# Minibinder substitutions against a glutamyl-tRNA amidotransferase

The starting design is a helical minibinder of 93 residues that lays its third and fourth helices across a largely helical face of its target, a glutamyl-tRNA amidotransferase from the Parcubacteria group. The target sequence may represent just one domain of that protein.

Target sequence: MSLKENLQSDLKVSLKAGDKIKTGVLRFVLSEVQNKEKEKQGQGKPPELVDEEVSQVIQKEFKKRREAIRLFKTGGREDLVASEEAELAIIEAYIPKQLDQDEIRAVIDKLVSRGFADFNSLMKEAMKEMKGKADGKLVTELVKERTNA

Starting design: MSEEEEEVIREIERFLKEVQAIFLRHGNKDPEEVEKFIELFDEYRSDKRVLISMLRALARFIAGNLDDEEEKIEVMKPIVKLIEKLEELAEEE

Here is the predicted structure of the unmutated complex.
């Protein structure tokens, strides 16, 4: 089943269960998928999104909501932050799990202990080890930090 | 609709126009996206819960599409205040 079909199936389940928050989030995500399909059609491209494109829509929405939460925290509205975080957790379930900074550092430290200590060799092995599990920009930053050069 | 509600609705309308002006000054295609929020506002003016949801969605849009940190913070303050006002009105019902 495609990622879009999973979202559609989960929407039906959440609606039947009376889960208003999840229903609202999934409706919003699917409407953003539809908007992207309309953009592709307007460009003369096949409108159906492949799983990678659906995932990109979801990840973009995740990033927007994370930034909004950060900004809401500066306003001191913890109830609003809690509501946004609950919705974000629903969206996060559809994003492949990513290694956090501490997990990436742990992999990097292990690679250094195995003899990959210069930037080029460490970066090559880090990207190989963490392919698809970590943001390449974050890995680069943490490898630079570890090699300090 | 009470006089208090009408004042909040007018304040939202003015705020949406201010957001649209901000995005026009930044010279990108995002002004058309702000117009979608204005259309949603016009359709659901009497539904406080829909307006709260719209303002939350607008906050996410602003967070993702403005680059300047100070400008983001300044735009987010009215959003928080408008949500508070709508929540208070909804509780009085």

All structures and outcomes described here are predictions from a model, and none has been checked by experiment.

The middle of the interface is mostly nonpolar. On binder helix 3, Ala59 rests on target Phe72, and Ala63 on target Glu67 and Ala68. On helix 4, Met76 covers target Leu71 and Phe72, Val80 meets target Phe72 and Arg77, and Ile83 meets target Leu80.

Charges surround this patch. Binder Arg56 and Arg60 form salt bridges with target Glu84 and Glu87, binder Glu69 with target Arg70, and binder Lys72 with target Glu67. The binder has its own Glu84 and Glu87, both paired with target Arg77. Each mutant is compared with the parent sequence, meaning the best design up to that point.

1. Met76→Leu + Glu87→Asp reduces predicted binding. Leucine at binder position 76 still touches target Leu71 but loses Phe72, whereas the aspartate keeps the salt bridge to target Arg77 and remains near target Asp79. The lost aromatic contact is a plausible cause, since leucine is shorter and less flexible than methionine, but the two substitutions cannot be separated. The parent sequence stays.

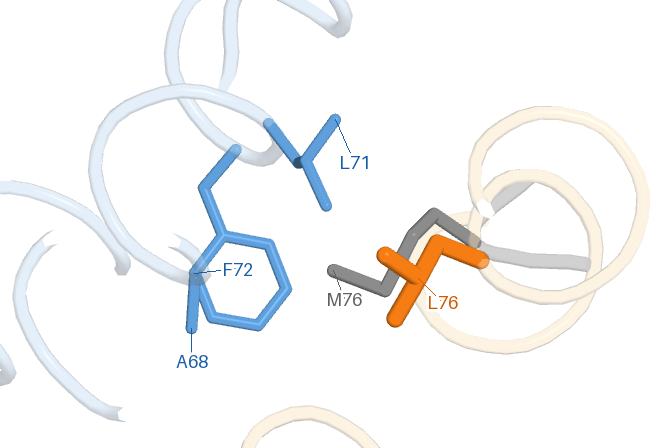
Met76→Leu beside target Ala68, Leu71 and Phe72, with the old side chain in gray, the new one in orange and target residues in blue. Dashes in these pictures mark polar contacts in a single prediction; the description keeps to bonds found in a majority of the models.

2. With Met1→Gly + Arg56→Lys + Met76→Val, predicted binding is reduced and none of the three is kept. Binder residue 1 has no lasting contact with the target in either form, and Val76 still reaches target Leu71 and Phe72. The clearest change is on helix 3, where Lys56 gives up the salt bridges to target Glu84 and Glu87 and only grazes Leu80, Ser83 and Glu84. Lysine preserves the charge, but may lack the reach and the broad guanidinium group needed to span neighboring carboxylates.

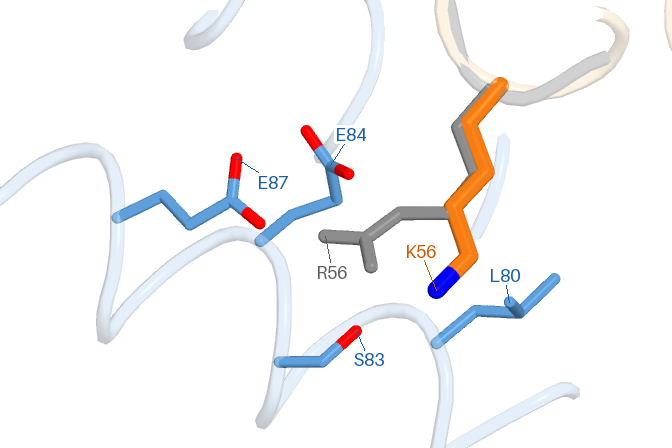
Arg56→Lys with target Leu80, Ser83, Glu84 and Glu87.

3. Ser46→Asp + Glu84→Gly leaves predicted binding essentially unchanged. Binder position 46 lies in a loop off the interface. Glycine at binder position 84 removes the packing and salt bridge against target Arg77, leaving only a marginal contact. That ion pair appears dispensable here, perhaps because binder Glu87 also serves the same arginine. The parent sequence is retained.

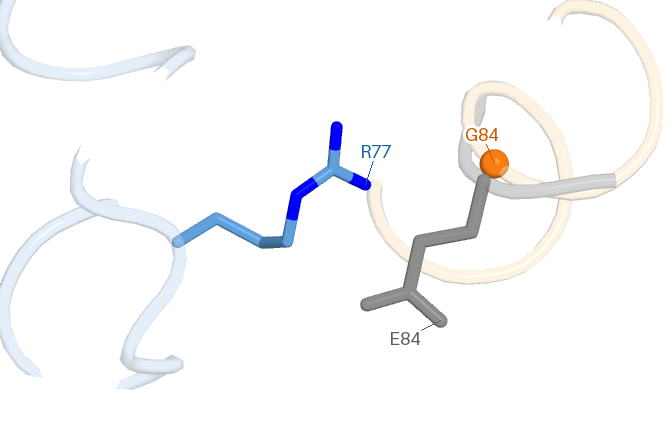
Glu84→Gly in the binder, next to target Arg77.

4. Ala63→Val + Asn65→Arg sharply reduces predicted binding, and the mutant is set aside. It has no reliable docked position, so explanations must come from the parent. There, binder Ala63 sits against target Glu67 and Ala68, while Asn65 brushes target Lys64. A branched valine could crowd the spot that the methyl group fills, and the arginine could bring positive charge close to the lysine. Either might be responsible.

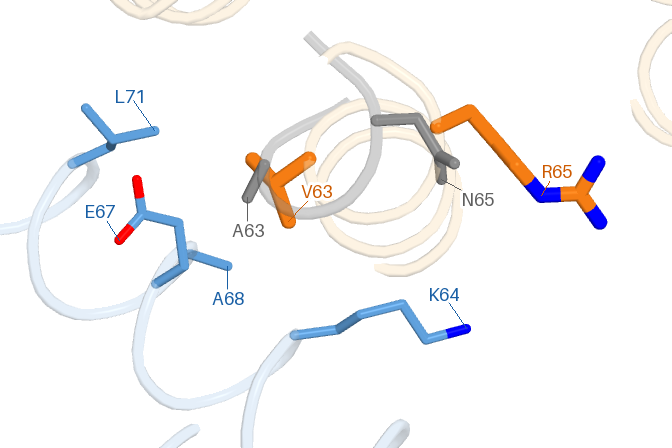
Ala63→Val + Asn65→Arg with target Lys64, Glu67, Ala68 and Leu71.

5. For Arg60→Gln + Glu87→Asp, predicted binding is greatly reduced, with no dependable model of the complex. Binder Arg60 normally lies along target Arg65, despite their like charges, and pairs with target Glu84 and Glu87. Glutamine cannot form those salt bridges and offers less packing surface. The aspartate also appeared in the milder loss of mutant 1, which casts suspicion on position 60 without proving the case. Neither substitution is adopted.

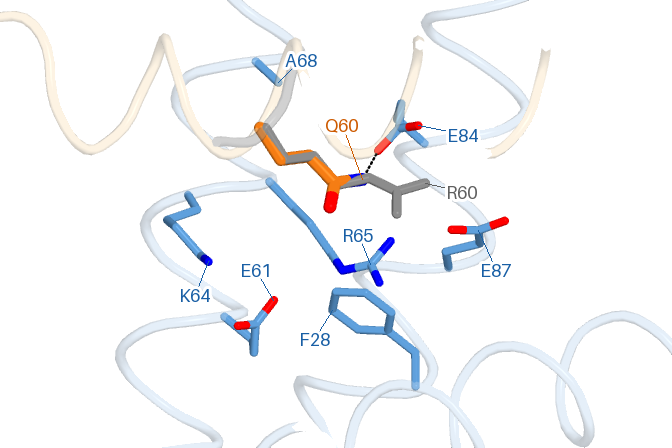
Arg60→Gln amid target Phe28, Arg65, Glu84 and Glu87.

6. Arg56→Tyr + Lys72→Val also brings a steep reduction in predicted binding and is discarded. The model cannot place this mutant with confidence. Tyrosine removes the binder charge facing target Glu84 and Glu87. Valine removes the charge facing target Glu67, along with the long aliphatic stem that lay on Leu71. Losing ion pairs on both helices at once probably leaves too little to orient the binder.

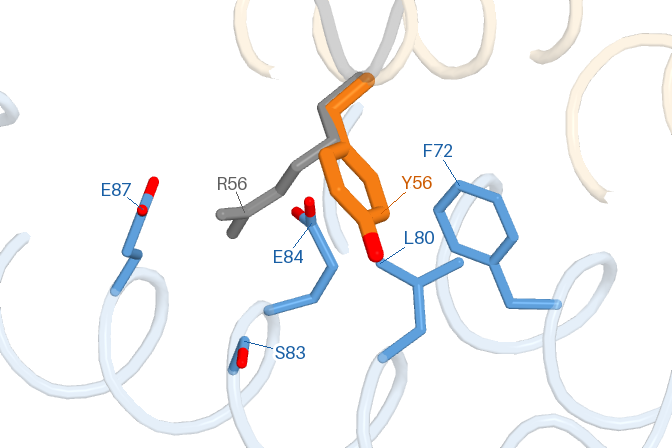
Arg56→Tyr laid onto the parent's pose, near target Phe72, Leu80, Glu84 and Glu87.

7. Predicted binding for Ala63→Asn + Glu87→Pro is much reduced, and the parent sequence stands. No convincing binding mode emerges. Asparagine puts a larger, polar group where binder Ala63 met target Glu67 and Ala68. Proline removes a salt bridge to target Arg77 and, lacking a backbone amide hydrogen, may distort binder helix 4.

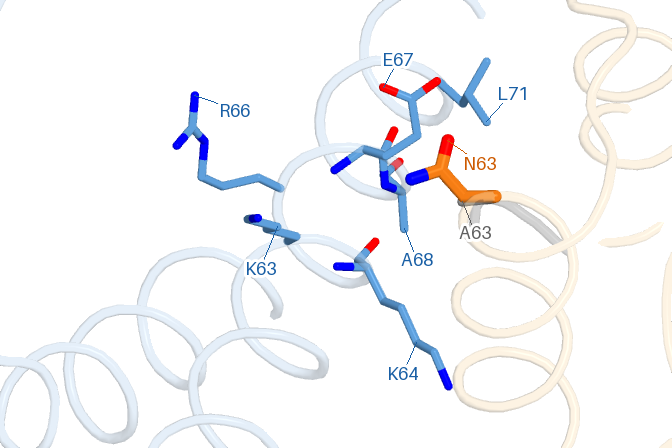
Ala63→Asn superimposed on the parent's pose, with target Lys64, Glu67, Ala68 and Leu71.

8. Leu24→Arg + Ala57→Gln + Met76→Val has no appreciable effect on predicted binding and is not carried forward. Binder position 24 stays clear of the target, Gln57 gains packing on target Phe28, and Val76 again holds both target Leu71 and Phe72. Valine therefore seems tolerable at 76, unless the glutamine masks a cost. This points toward Lys56 as the likelier problem in mutant 2.

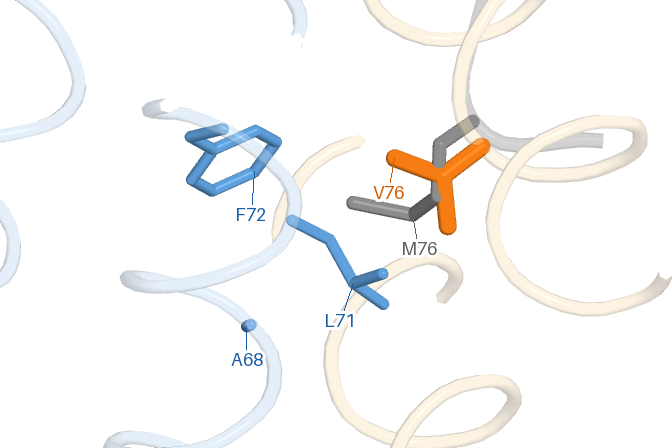
Met76→Val against target Ala68, Leu71 and Phe72.

9. Phe37→Tyr + Val80→Ala + Lys81→Asp improves predicted binding and becomes the parent sequence. Binder position 37 makes no persistent target contact before or after. Ala80 keeps valine's packing on target Phe72 and Arg77 and adds a backbone hydrogen bond to that arginine, which Asp81 lightly touches. Elsewhere, binder Met76 gains contact with target Ala68, while binder Glu87 loses its salt bridge to Arg77. The smaller residue at 80 may let helix 4 settle closer, and the charge reversal at 81 should suit the nearby arginine, but the gain belongs to the set as a whole.

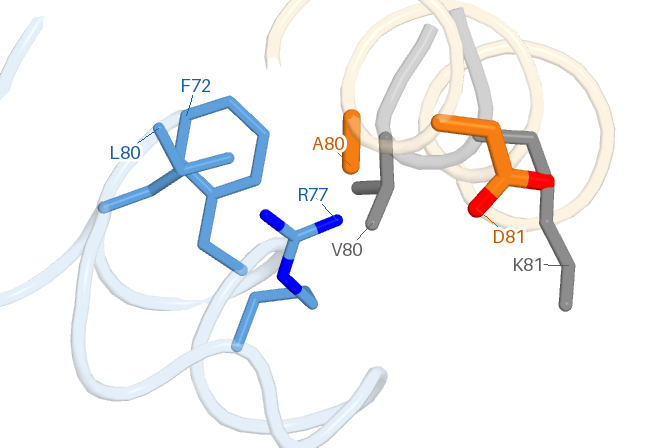
Val80→Ala + Lys81→Asp with target Phe72, Arg77 and Leu80.

10. In Arg60→Met + Lys72→Ser, predicted binding is severely reduced, so the new parent remains. The docking is too uncertain to yield contacts. Methionine could supply some packing at binder position 60 but cannot pair with target Glu84 or Glu87. Serine is uncharged and probably too short to replace binder Lys72 against target Glu67 and Leu71. As in mutant 6, both helices lose a positive charge together.

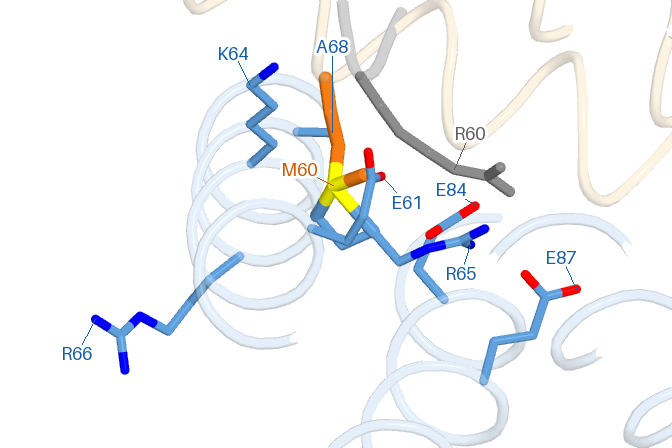
Arg60→Met among target Glu61, Arg65, Glu84 and Glu87.

11. Predicted binding is improved by Phe15→Leu + Arg60→Trp, and both pass into the parent sequence. Binder position 15 lies off the interface. Trp60 gives up arginine's salt bridges, but packs against target Phe28, Arg65 and Glu84 and forms a hydrogen bond to that glutamate. It also removes one positive charge from beside target Arg65. The broad indole probably repays the lost ion pairs in a way that glutamine and methionine could not, although an indirect contribution from Leu15 remains possible. There are apparent costs: binder Ala59 and Ile83 no longer pack on target Phe72 and Leu80, respectively, and binder Arg56 now lies near target Arg65. Binder Glu84 also takes over from binder Glu87 as the acid close to target Asp79.

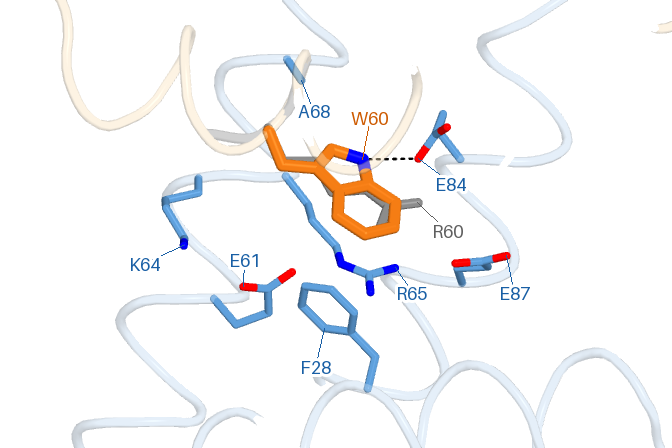
Arg60→Trp with target Phe28, Arg65, Glu84 and Glu87.

12. Arg56→Lys + Asp81→Ile gives reduced predicted binding and is dropped. Binder Lys56 again fails to maintain the salt bridges to target Glu84 and Glu87, making only glancing contact. In this parent, binder Asp81 forms a full salt bridge with target Arg77, which isoleucine cannot reproduce. New packing between binder Ala57 and target Phe28 is apparently too little to compensate.

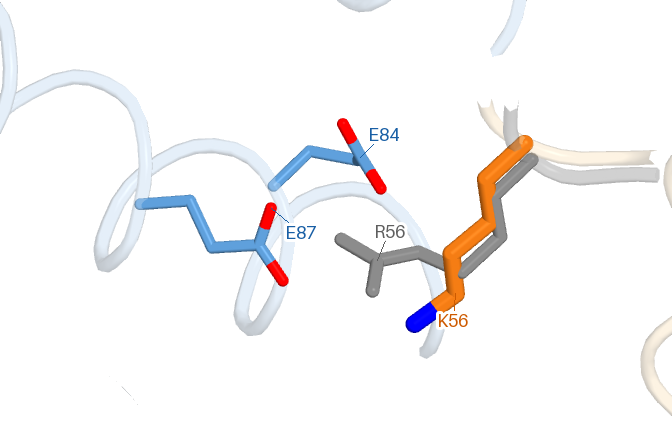
Arg56→Lys facing target Glu84 and Glu87.

13. With Ala57→Gln + Ile62→Val, predicted binding is about unchanged, and the parent sequence is kept. Binder position 62 does not engage the target in either form. Gln57 turns a faint contact with target Phe28 into proper packing, but as in mutant 8, the added contact comes with no net benefit.

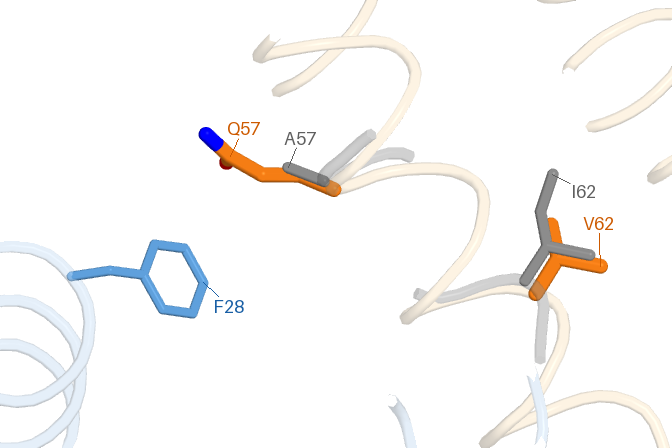
Ala57→Gln + Ile62→Val with target Phe28.

14. Ala59→Gly + Ala63→Gln + Glu69→Phe markedly reduces predicted binding and is not retained. Without a trustworthy placement, the causes are conjectural. Binder Ala59 only skims target Ala68 and Phe72, but glycine may weaken helix 3. Glutamine adds bulk at the close approach of position 63 to target Glu67 and Ala68, and phenylalanine removes binder Glu69's salt bridge to target Arg70.

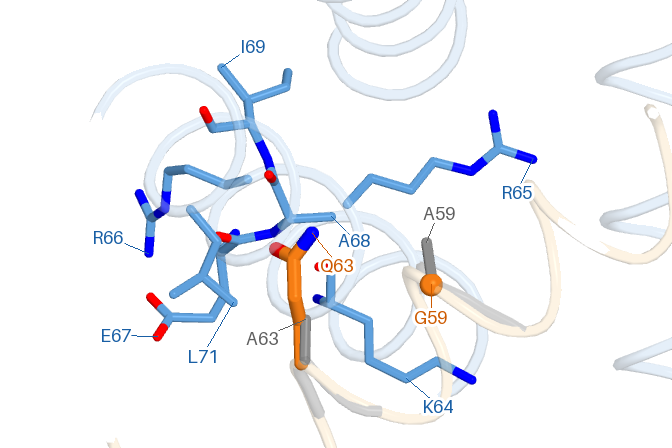
Ala63→Gln + Ala59→Gly overlaid on the parent's pose, with target Lys64, Glu67, Ala68 and Leu71.

15. For Ala63→Phe + Gly64→Trp + Asp81→Gln, predicted binding is heavily reduced, leaving the parent in place. The model again finds no credible arrangement. Large rings replace binder Ala63, which lay on target Glu67 and Ala68, and Gly64, which just reached target Lys64. They probably hold helix 3 away from the surface, while Gln81 gives up the charge that paired with target Arg77.

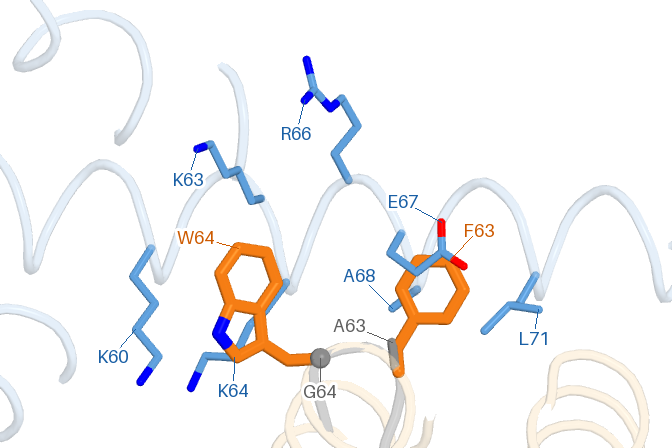
Ala63→Phe + Gly64→Trp placed on the parent's pose, with target Lys64, Glu67, Ala68 and Leu71.

The best design overall is mutant 11, which carries Phe15→Leu + Phe37→Tyr + Arg60→Trp + Val80→Ala + Lys81→Asp. Its interface is modelled with confidence, and its predicted binding is improved over the start.

Final design: MSEEEEEVIREIERLLKEVQAIFLRHGNKDPEEVEKYIELFDEYRSDKRVLISMLRALAWFIAGNLDDEEEKIEVMKPIADLIEKLEELAEEE

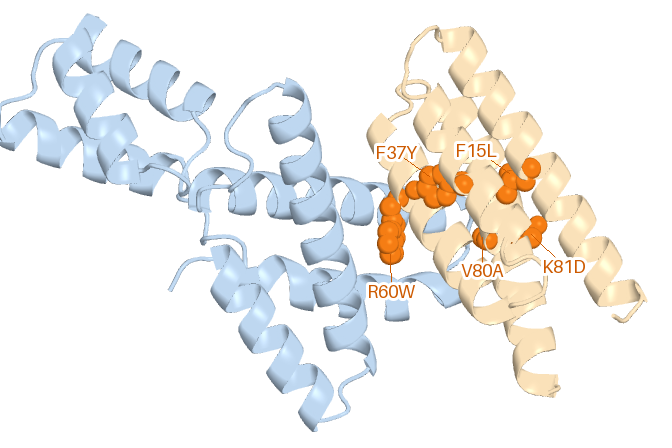
The whole final complex, with the target in pale blue, the binder in pale orange and side chains that differ from the start as orange spheres.

Against this target, the predictions favor close nonpolar packing bordered by well-matched charges, though every lesson comes from substitutions made in combination. On binder helix 3, they favor arginine at 56 for target Glu84 and Glu87, tryptophan at 60 for target Phe28, Arg65 and Glu84, and alanine at 63 against target Glu67 and Ala68. On helix 4, position 76 wants a hydrophobic side chain that reaches both target Leu71 and Phe72, as methionine does and valine can. Beside target Arg77, the favored pair is a small residue at 80 and an acid at 81, while binder Glu84 looked expendable in the starting design. The best design also keeps Glu69 opposite target Arg70, Lys72 against target Glu67 and Leu71, and Ile73 on target Thr74.

The changes to avoid are those that accompanied reduced predicted binding: anything larger than alanine at binder position 63, bulky residues at 64 or 65, lysine or tyrosine at 56, glutamine or methionine at 60, leucine at 76, proline at 87, and loss of the charges at 69, 72 or 81.